# Mutating an antibody against a YdeI/OmpD-associated protein

The surface this antibody covers is helical, with a tryptophan and other nonpolar side chains set among charged residues, many of them acidic. It belongs to a bacteriocin-protection protein of the YdeI or OmpD-associated family, possibly a single domain.

Target sequence: MALRRDINPMPDWIRSELVSRGVLAAYEARPDYQRNDYLGWIERAKRAETRCKRLDQMLEELERGGVYMRMAWKG

Starting antibody Fv: VH: QITLKESGPTLVKPTQTLTLTCSFSGFSLDGYMVKLGWIRQPPGKALEWLALIRRKDSEYHTTSLKTRLTISKDTSKNQVVLTMTNMDPVDTATYYCARILLPVLLSENNMDIWGQGTTVTVSS VL: ELVLTQPPSVSAAPGQKVTISCSGSSSDLELLTVSWYQQLPGTAPKLLIYDNSKRASGIPDRFSGSKSGTSATLGITGLQTGDEADYYCGTLNTGDNPGVFGGGTELTVL

Here is the predicted structure of the unmutated complex.
């Protein structure tokens, strides 16, 4: 559904973790669909523990580079 | 029931190395929601972060003390250890261990926990 | 390096309100979340406010927090003598540092 994927706003707590981990610039360099879909994927988790796990995966992929959702990606 | 308790010497001589242990129960550092850190407070002065450790051994140290600090964990013993070299009388303080959670986890009955603190005096 | 500046002391009468400011030395604070802690005499600090404006469990609604730009504010209404304490603002994970505390504010209830 195009309307449900329009824009996922960045929560303050996620922005704080991107800054703390030193990957905010790497996040901002990602294509719009990756940035938006990361946020939607994290927030759709029902359990707080799963949201934390998904956040950690995004942070690790941003640190390593060349990876999106466990798949190779060229920027 | 979650507990944290600091242990170690209460008196240290200048130049000696301080080793403090945080023994905890009721949670695991292997969880994605858990950070554990050390904070100190000299008598009558402000709180100062020292070090922080997470599940994947990502370590953070206060820049001005970085060469003096080591933080490590032993998850099999439920302990985190802070080592601080070359102690000086200005390092006299109460040392706290604290469990810190990501904000998303603080919205219910799941809170940050601080130990009671241990006072360390550095004197000849 | 981020520095958080607080007034050293504030005071007011019981039933009054006070605010305690926390000013960041750089724009990094715009991107970080602020927490507030209460330290009663002789005790370990206790979390009051997290994520800029959310109250920790069990904290009454007369405590409030906000952040705008590089400044954060703790508000306390209906002051009680039991509110006499030191108050700290703080952030976590600033670059390679584990976090930053403000210098603390001593609240006196006259």

Antibody residues carry VH or VL and are numbered sequentially along each chain, while unprefixed residues belong to the target. All structures and binding changes here come from a computed assessment of each variant's interface, and none is measured.

## VL T33A

Should VL T33A be made, recognition of the target is predicted to deteriorate sharply. This CDR-L1 threonine rests against D12 and S16 and makes a backbone hydrogen bond to S16. With alanine, the antibody cannot be placed reliably. Alanine keeps the backbone but lacks threonine's hydroxyl and methyl groups, so the side chain's fit probably matters.

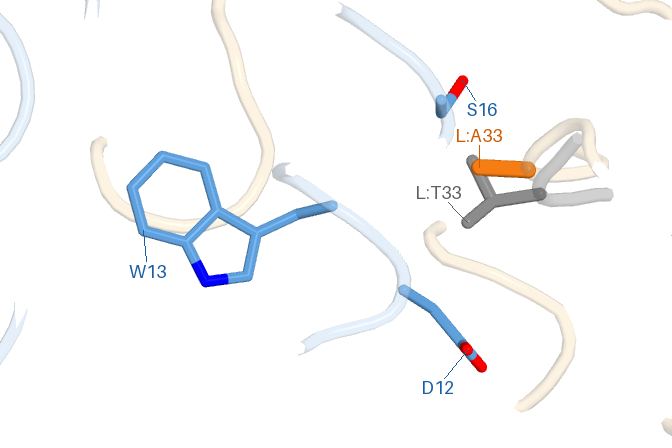
VL T33A near D12, W13 and S16, with the old side chain gray, the new one orange and target residues blue. The close-ups each come from a single predicted structure, whose polar contacts are dashed; the text counts only contacts that most of the models share.

## VH Y32M and VL L31Y

After VH Y32M and VL L31Y, the antibody is expected to hold the target far more loosely than the starting design does. Originally, VH Y32 in CDR-H1 lies against C52, K53 and D56, and VL L31 in CDR-L1 against R15 and V19. The variant yields no dependable complex, and neither mutation can be blamed separately.

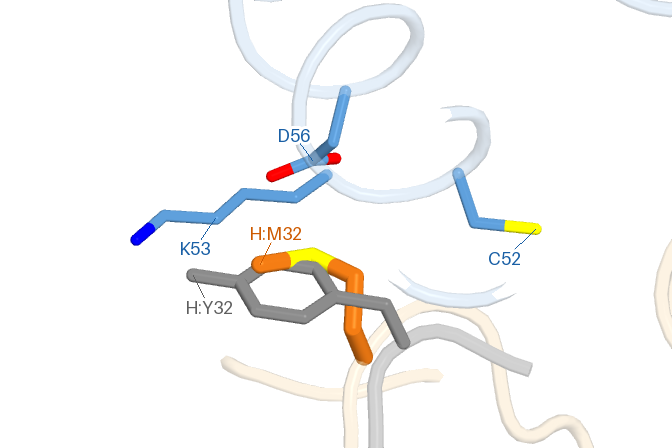
VH Y32M with target C52, K53 and D56.

## VL D28L

If VL D28L is introduced, predicted binding improves. The CDR-L1 aspartate has no lasting contact, whereas leucine just reaches V19. Replacing a charge with hydrocarbon may extend the nonpolar patch that VL L31 and VL L32 form there. This becomes the best design so far.

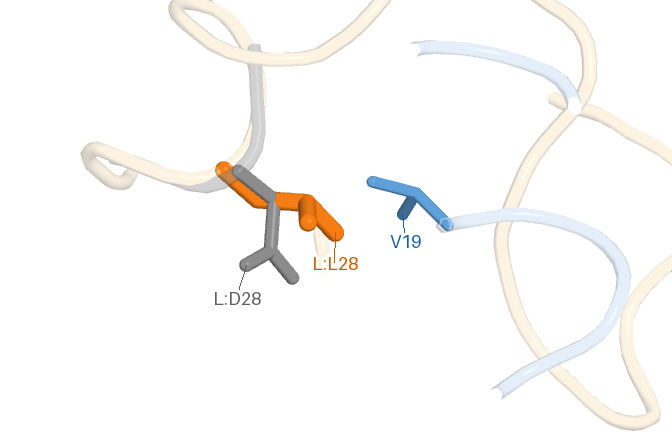
VL D28L with target V19.

## VH S58R

With VH S58R, modelled recognition continues essentially unaltered. Serine at this CDR-H2 position makes no consistent contact. Arginine forms a salt bridge with E63 but also lies against the positive R21, where VH R54 loses its packing. Attraction and repulsion may cancel, and the variant is set aside.

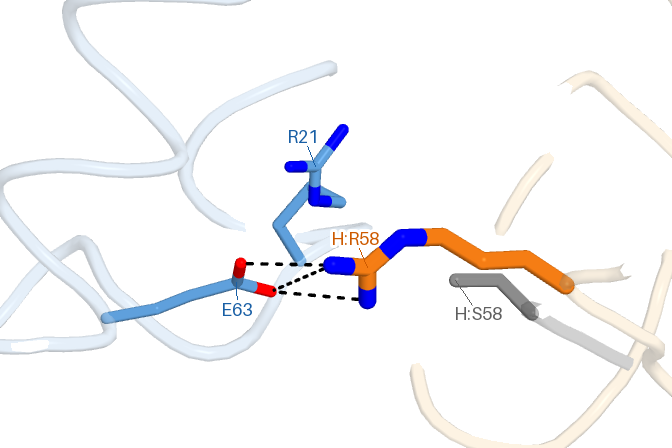
VH S58R with target R21 and E63.

## VH P103M and VL L31Y

After VH P103M and VL L31Y, the predicted hold is far looser than that of the best design so far. The pair replaces a CDR-H3 proline resting on W13 and the leucine beside R15 and V19, and no trustworthy arrangement results. Both variants containing VL L31Y fare badly, which casts suspicion on the bulky tyrosine without isolating it.

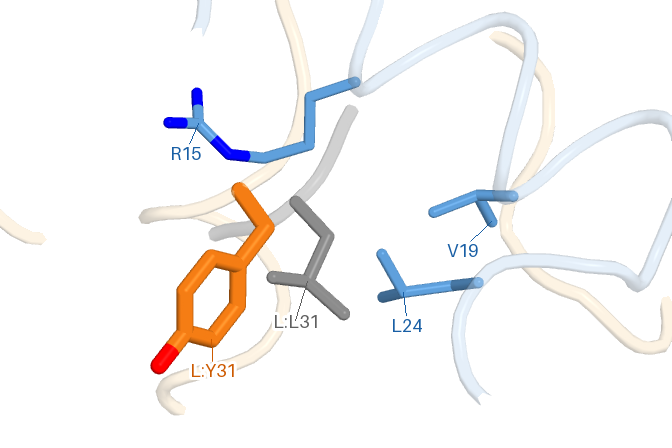
VL L31Y with target R15, V19 and L24.

## VL L92P

Introducing VL L92P improves computed binding. The CDR-L3 leucine has no stable contact, while proline grazes S16 and S20. VL T33 also gains packing and hydrogen bonding with S16, so the more rigid residue may help indirectly by settling the neighboring loop. The mutation joins VL D28L in the best design so far.

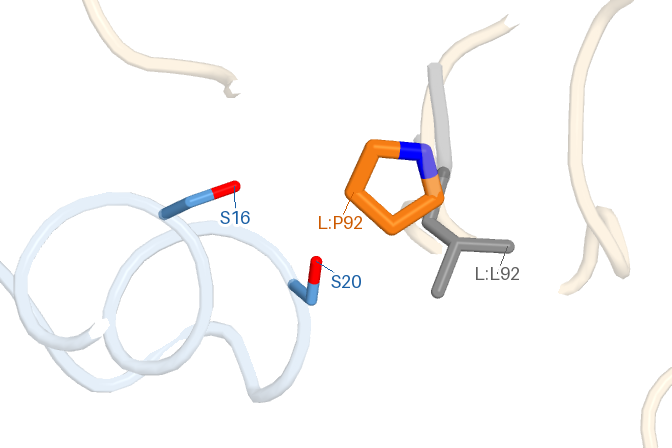
VL L92P with target S16 and S20.

## VH P103V and VL T33H

Should VH P103V and VL T33H be made, recognition is expected to deteriorate greatly. The old residues meet W13 and the D12/S16 patch respectively, and the new contacts cannot be assigned with confidence. Valine may loosen CDR-H3, and histidine may fit poorly against S16, but their effects cannot be separated.

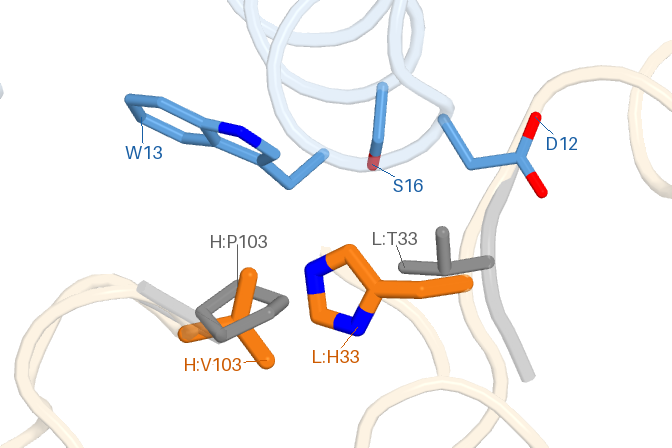
VL T33H and VH P103V with target D12, W13 and S16.

## VH Y32E

After VH Y32E, the modelled antibody holds on about as tightly as the best design so far. Glutamate gives up the tyrosine's contacts with C52, K53 and D56, and VH L102 loses contact with W13. The aromatic ring appears dispensable, although tyrosine stays in the design.

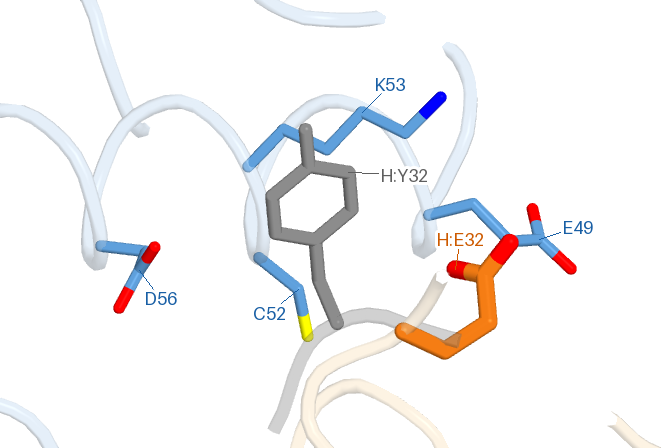
VH Y32E with target E49, C52, K53 and D56.

## VH S58R and VH V104P

If VH S58R and VH V104P are introduced together, predicted binding improves. Arginine again pairs with E63 and lies against R21, while VH R54 no longer sits near that like charge. In CDR-H3, proline keeps valine's contacts with W13 and A48 and exchanges R51 for C52. VL D51 also gains a hydrogen bond to the W13 backbone.

VH S58R alone changes little in an earlier background, so the benefit may come from proline shaping the loop or from the combination. Both mutations are carried forward.

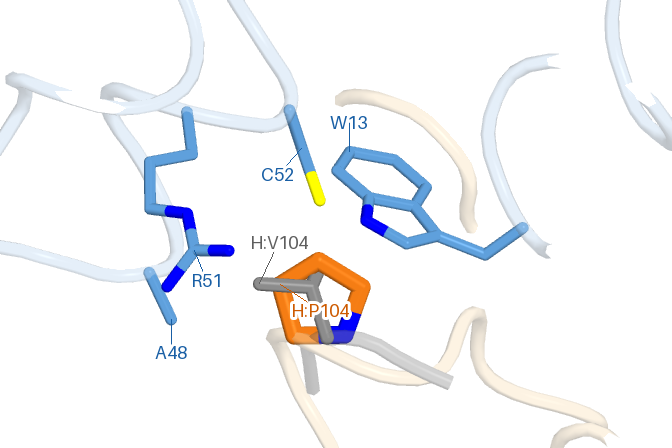
VH V104P with target W13, A48, R51 and C52.

## VH E59K

With VH E59K, recognition is predicted to remain much as it is. Neither residue at this CDR-H2 position consistently reaches the target, which may explain why reversing the charge matters little despite the acidic surface. Glutamate is retained.

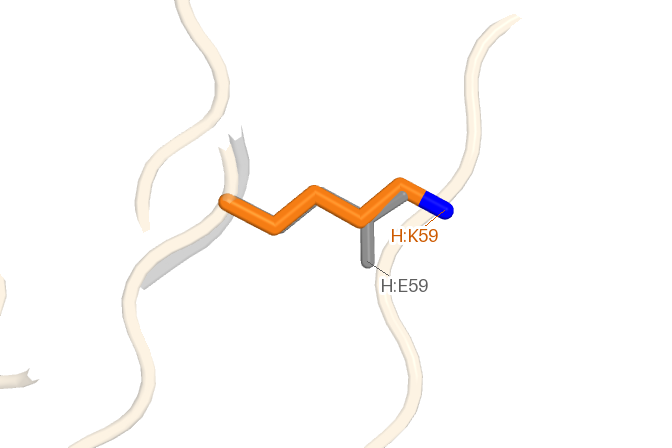
VH E59K, with no target residue close enough to draw.

## VH V34I

After VH V34I, the expected hold roughly matches that of the best design so far. Isoleucine adds a carbon to a branched CDR-H1 side chain, but neither version engages the target. Valine remains.

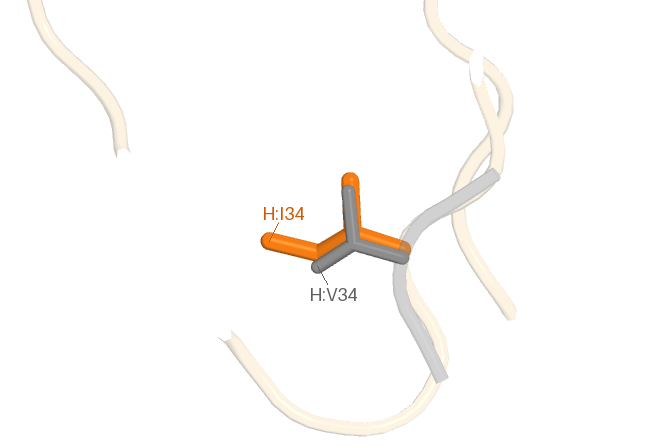
VH V34I, with no target residue near enough to show.

## VL T94I

If VL T94I is introduced, computed binding stays about the same. The CDR-L3 threonine brushes V19 and S20, and isoleucine only S20. VL G95 gains a backbone hydrogen bond with S20, while VH R54 again approaches the like-charged R21. These changes may offset each other, and the mutation is left out.

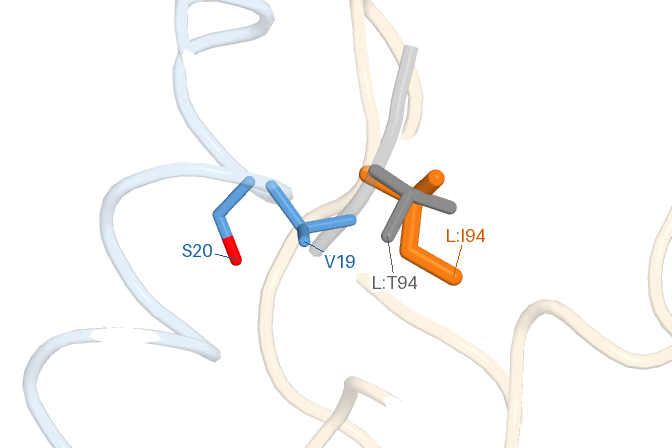
VL T94I with target V19 and S20.

## VL T94H

Should VL T94H be made instead, predicted recognition is largely unaltered. Histidine also skims only S20, while VL L31 gains contact with L24 and VH L105 loses it with E49. The position seems too peripheral to select strongly among side chains, and threonine stays.

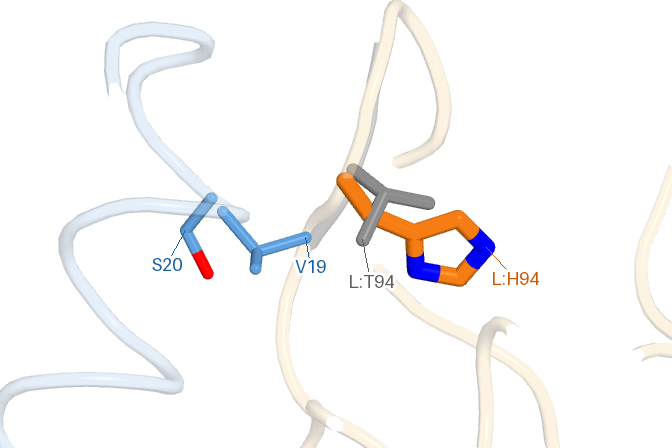
VL T94H with target V19 and S20.

## VH Y32R and VH R54A

After VH Y32R and VH R54A, the modelled grip is about as tight as that of the best design so far. Neither new residue keeps a regular contact, so the tyrosine's packing and the VH R54 salt bridge to E17 disappear. VH R55 switches from E60 to E17, which may compensate. Neither mutation is kept.

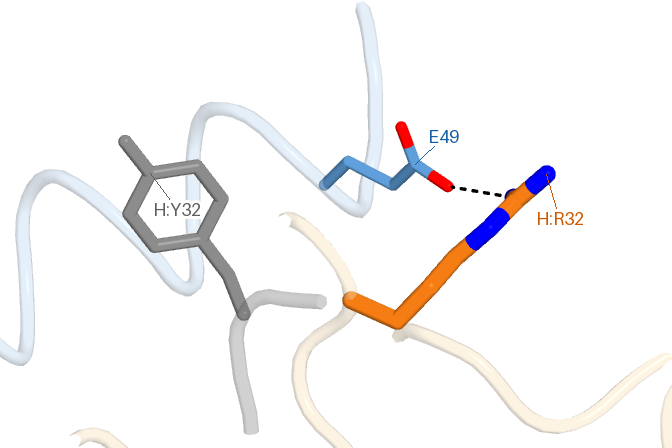
VH Y32R with target E49, the old binder laid onto the new pose.

## VH Y32D

Introducing VH Y32D leaves predicted binding about the same. Aspartate loses the ring's contacts, VH M33 leaves L55, and VH L102 trades W13 for C52. As with glutamate and arginine, the result suggests that the interface depends little on this tyrosine. The variant is not adopted.

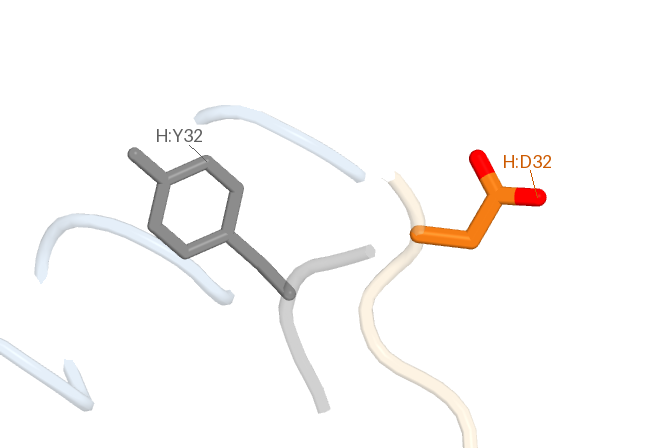
VH Y32D, with the old binder laid onto the new pose and no target residue close enough to draw.

## VH M33R and VL T94W

Should VH M33R and VL T94W be made, recognition is expected to change little. In CDR-H1, methionine lies against C52, L55 and D56, whereas arginine meets C52 and forms a salt bridge with E49. The tryptophan only grazes S20. VH Y32 loses C52, and VH L102 moves there from W13. The new charge pair may merely replace lost packing, and the variant is set aside.

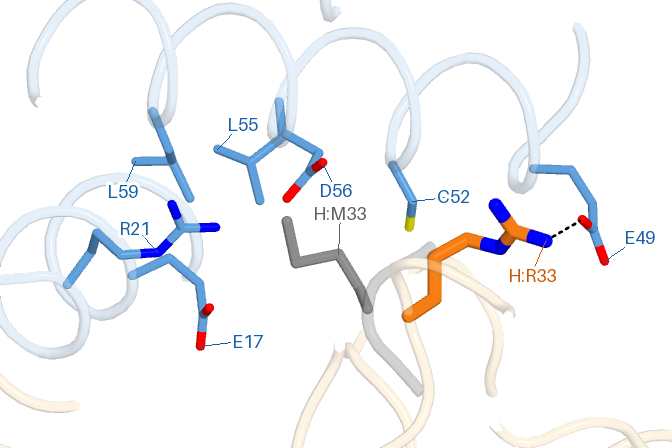
VH M33R with surrounding target residues, including E49, C52, L55 and D56.

## The design with VL D28L, VL L92P, VH S58R and VH V104P

The best design overall carries these four mutations and is predicted to bind far better than the start, with a confidently modelled interface.

Final sequence: VH: QITLKESGPTLVKPTQTLTLTCSFSGFSLDGYMVKLGWIRQPPGKALEWLALIRRKDREYHTTSLKTRLTISKDTSKNQVVLTMTNMDPVDTATYYCARILLPPLLSENNMDIWGQGTTVTVSS VL: ELVLTQPPSVSAAPGQKVTISCSGSSSLLELLTVSWYQQLPGTAPKLLIYDNSKRASGIPDRFSGSKSGTSATLGITGLQTGDEADYYCGTPNTGDNPGVFGGGTELTVL

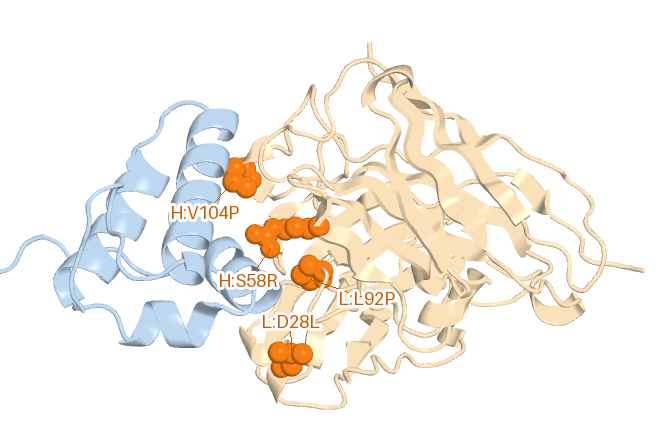
The final complex, with the target pale blue, the binder pale orange and side chains that differ from the start as orange spheres.

## What this target wants from a binder

The predictions favor a nonpolar CDR-H3, with VH L102, VH P103, VH P104 and VH L105 covering W13, A48 and C52. Positive CDR-H2 side chains complement the acidic surface: VH R54 meets E17, VH R55 meets D56 and E60, VH K56 meets E60, and VH R58 meets E63. An added salt bridge does not by itself ensure a gain.

On the light chain, they favor threonine at VL 33 against D12 and S16, leucines at VL 28, 31 and 32 around V19, and proline at VL 92. VH 32, VH 34, VH 59 and VL 94 tolerate the single mutations tried without benefiting.

The clearest change to avoid is VL T33A. Histidine at VL 33, tyrosine at VL 31 and replacement of VH P103 are also disfavored, although that evidence comes only from paired mutations.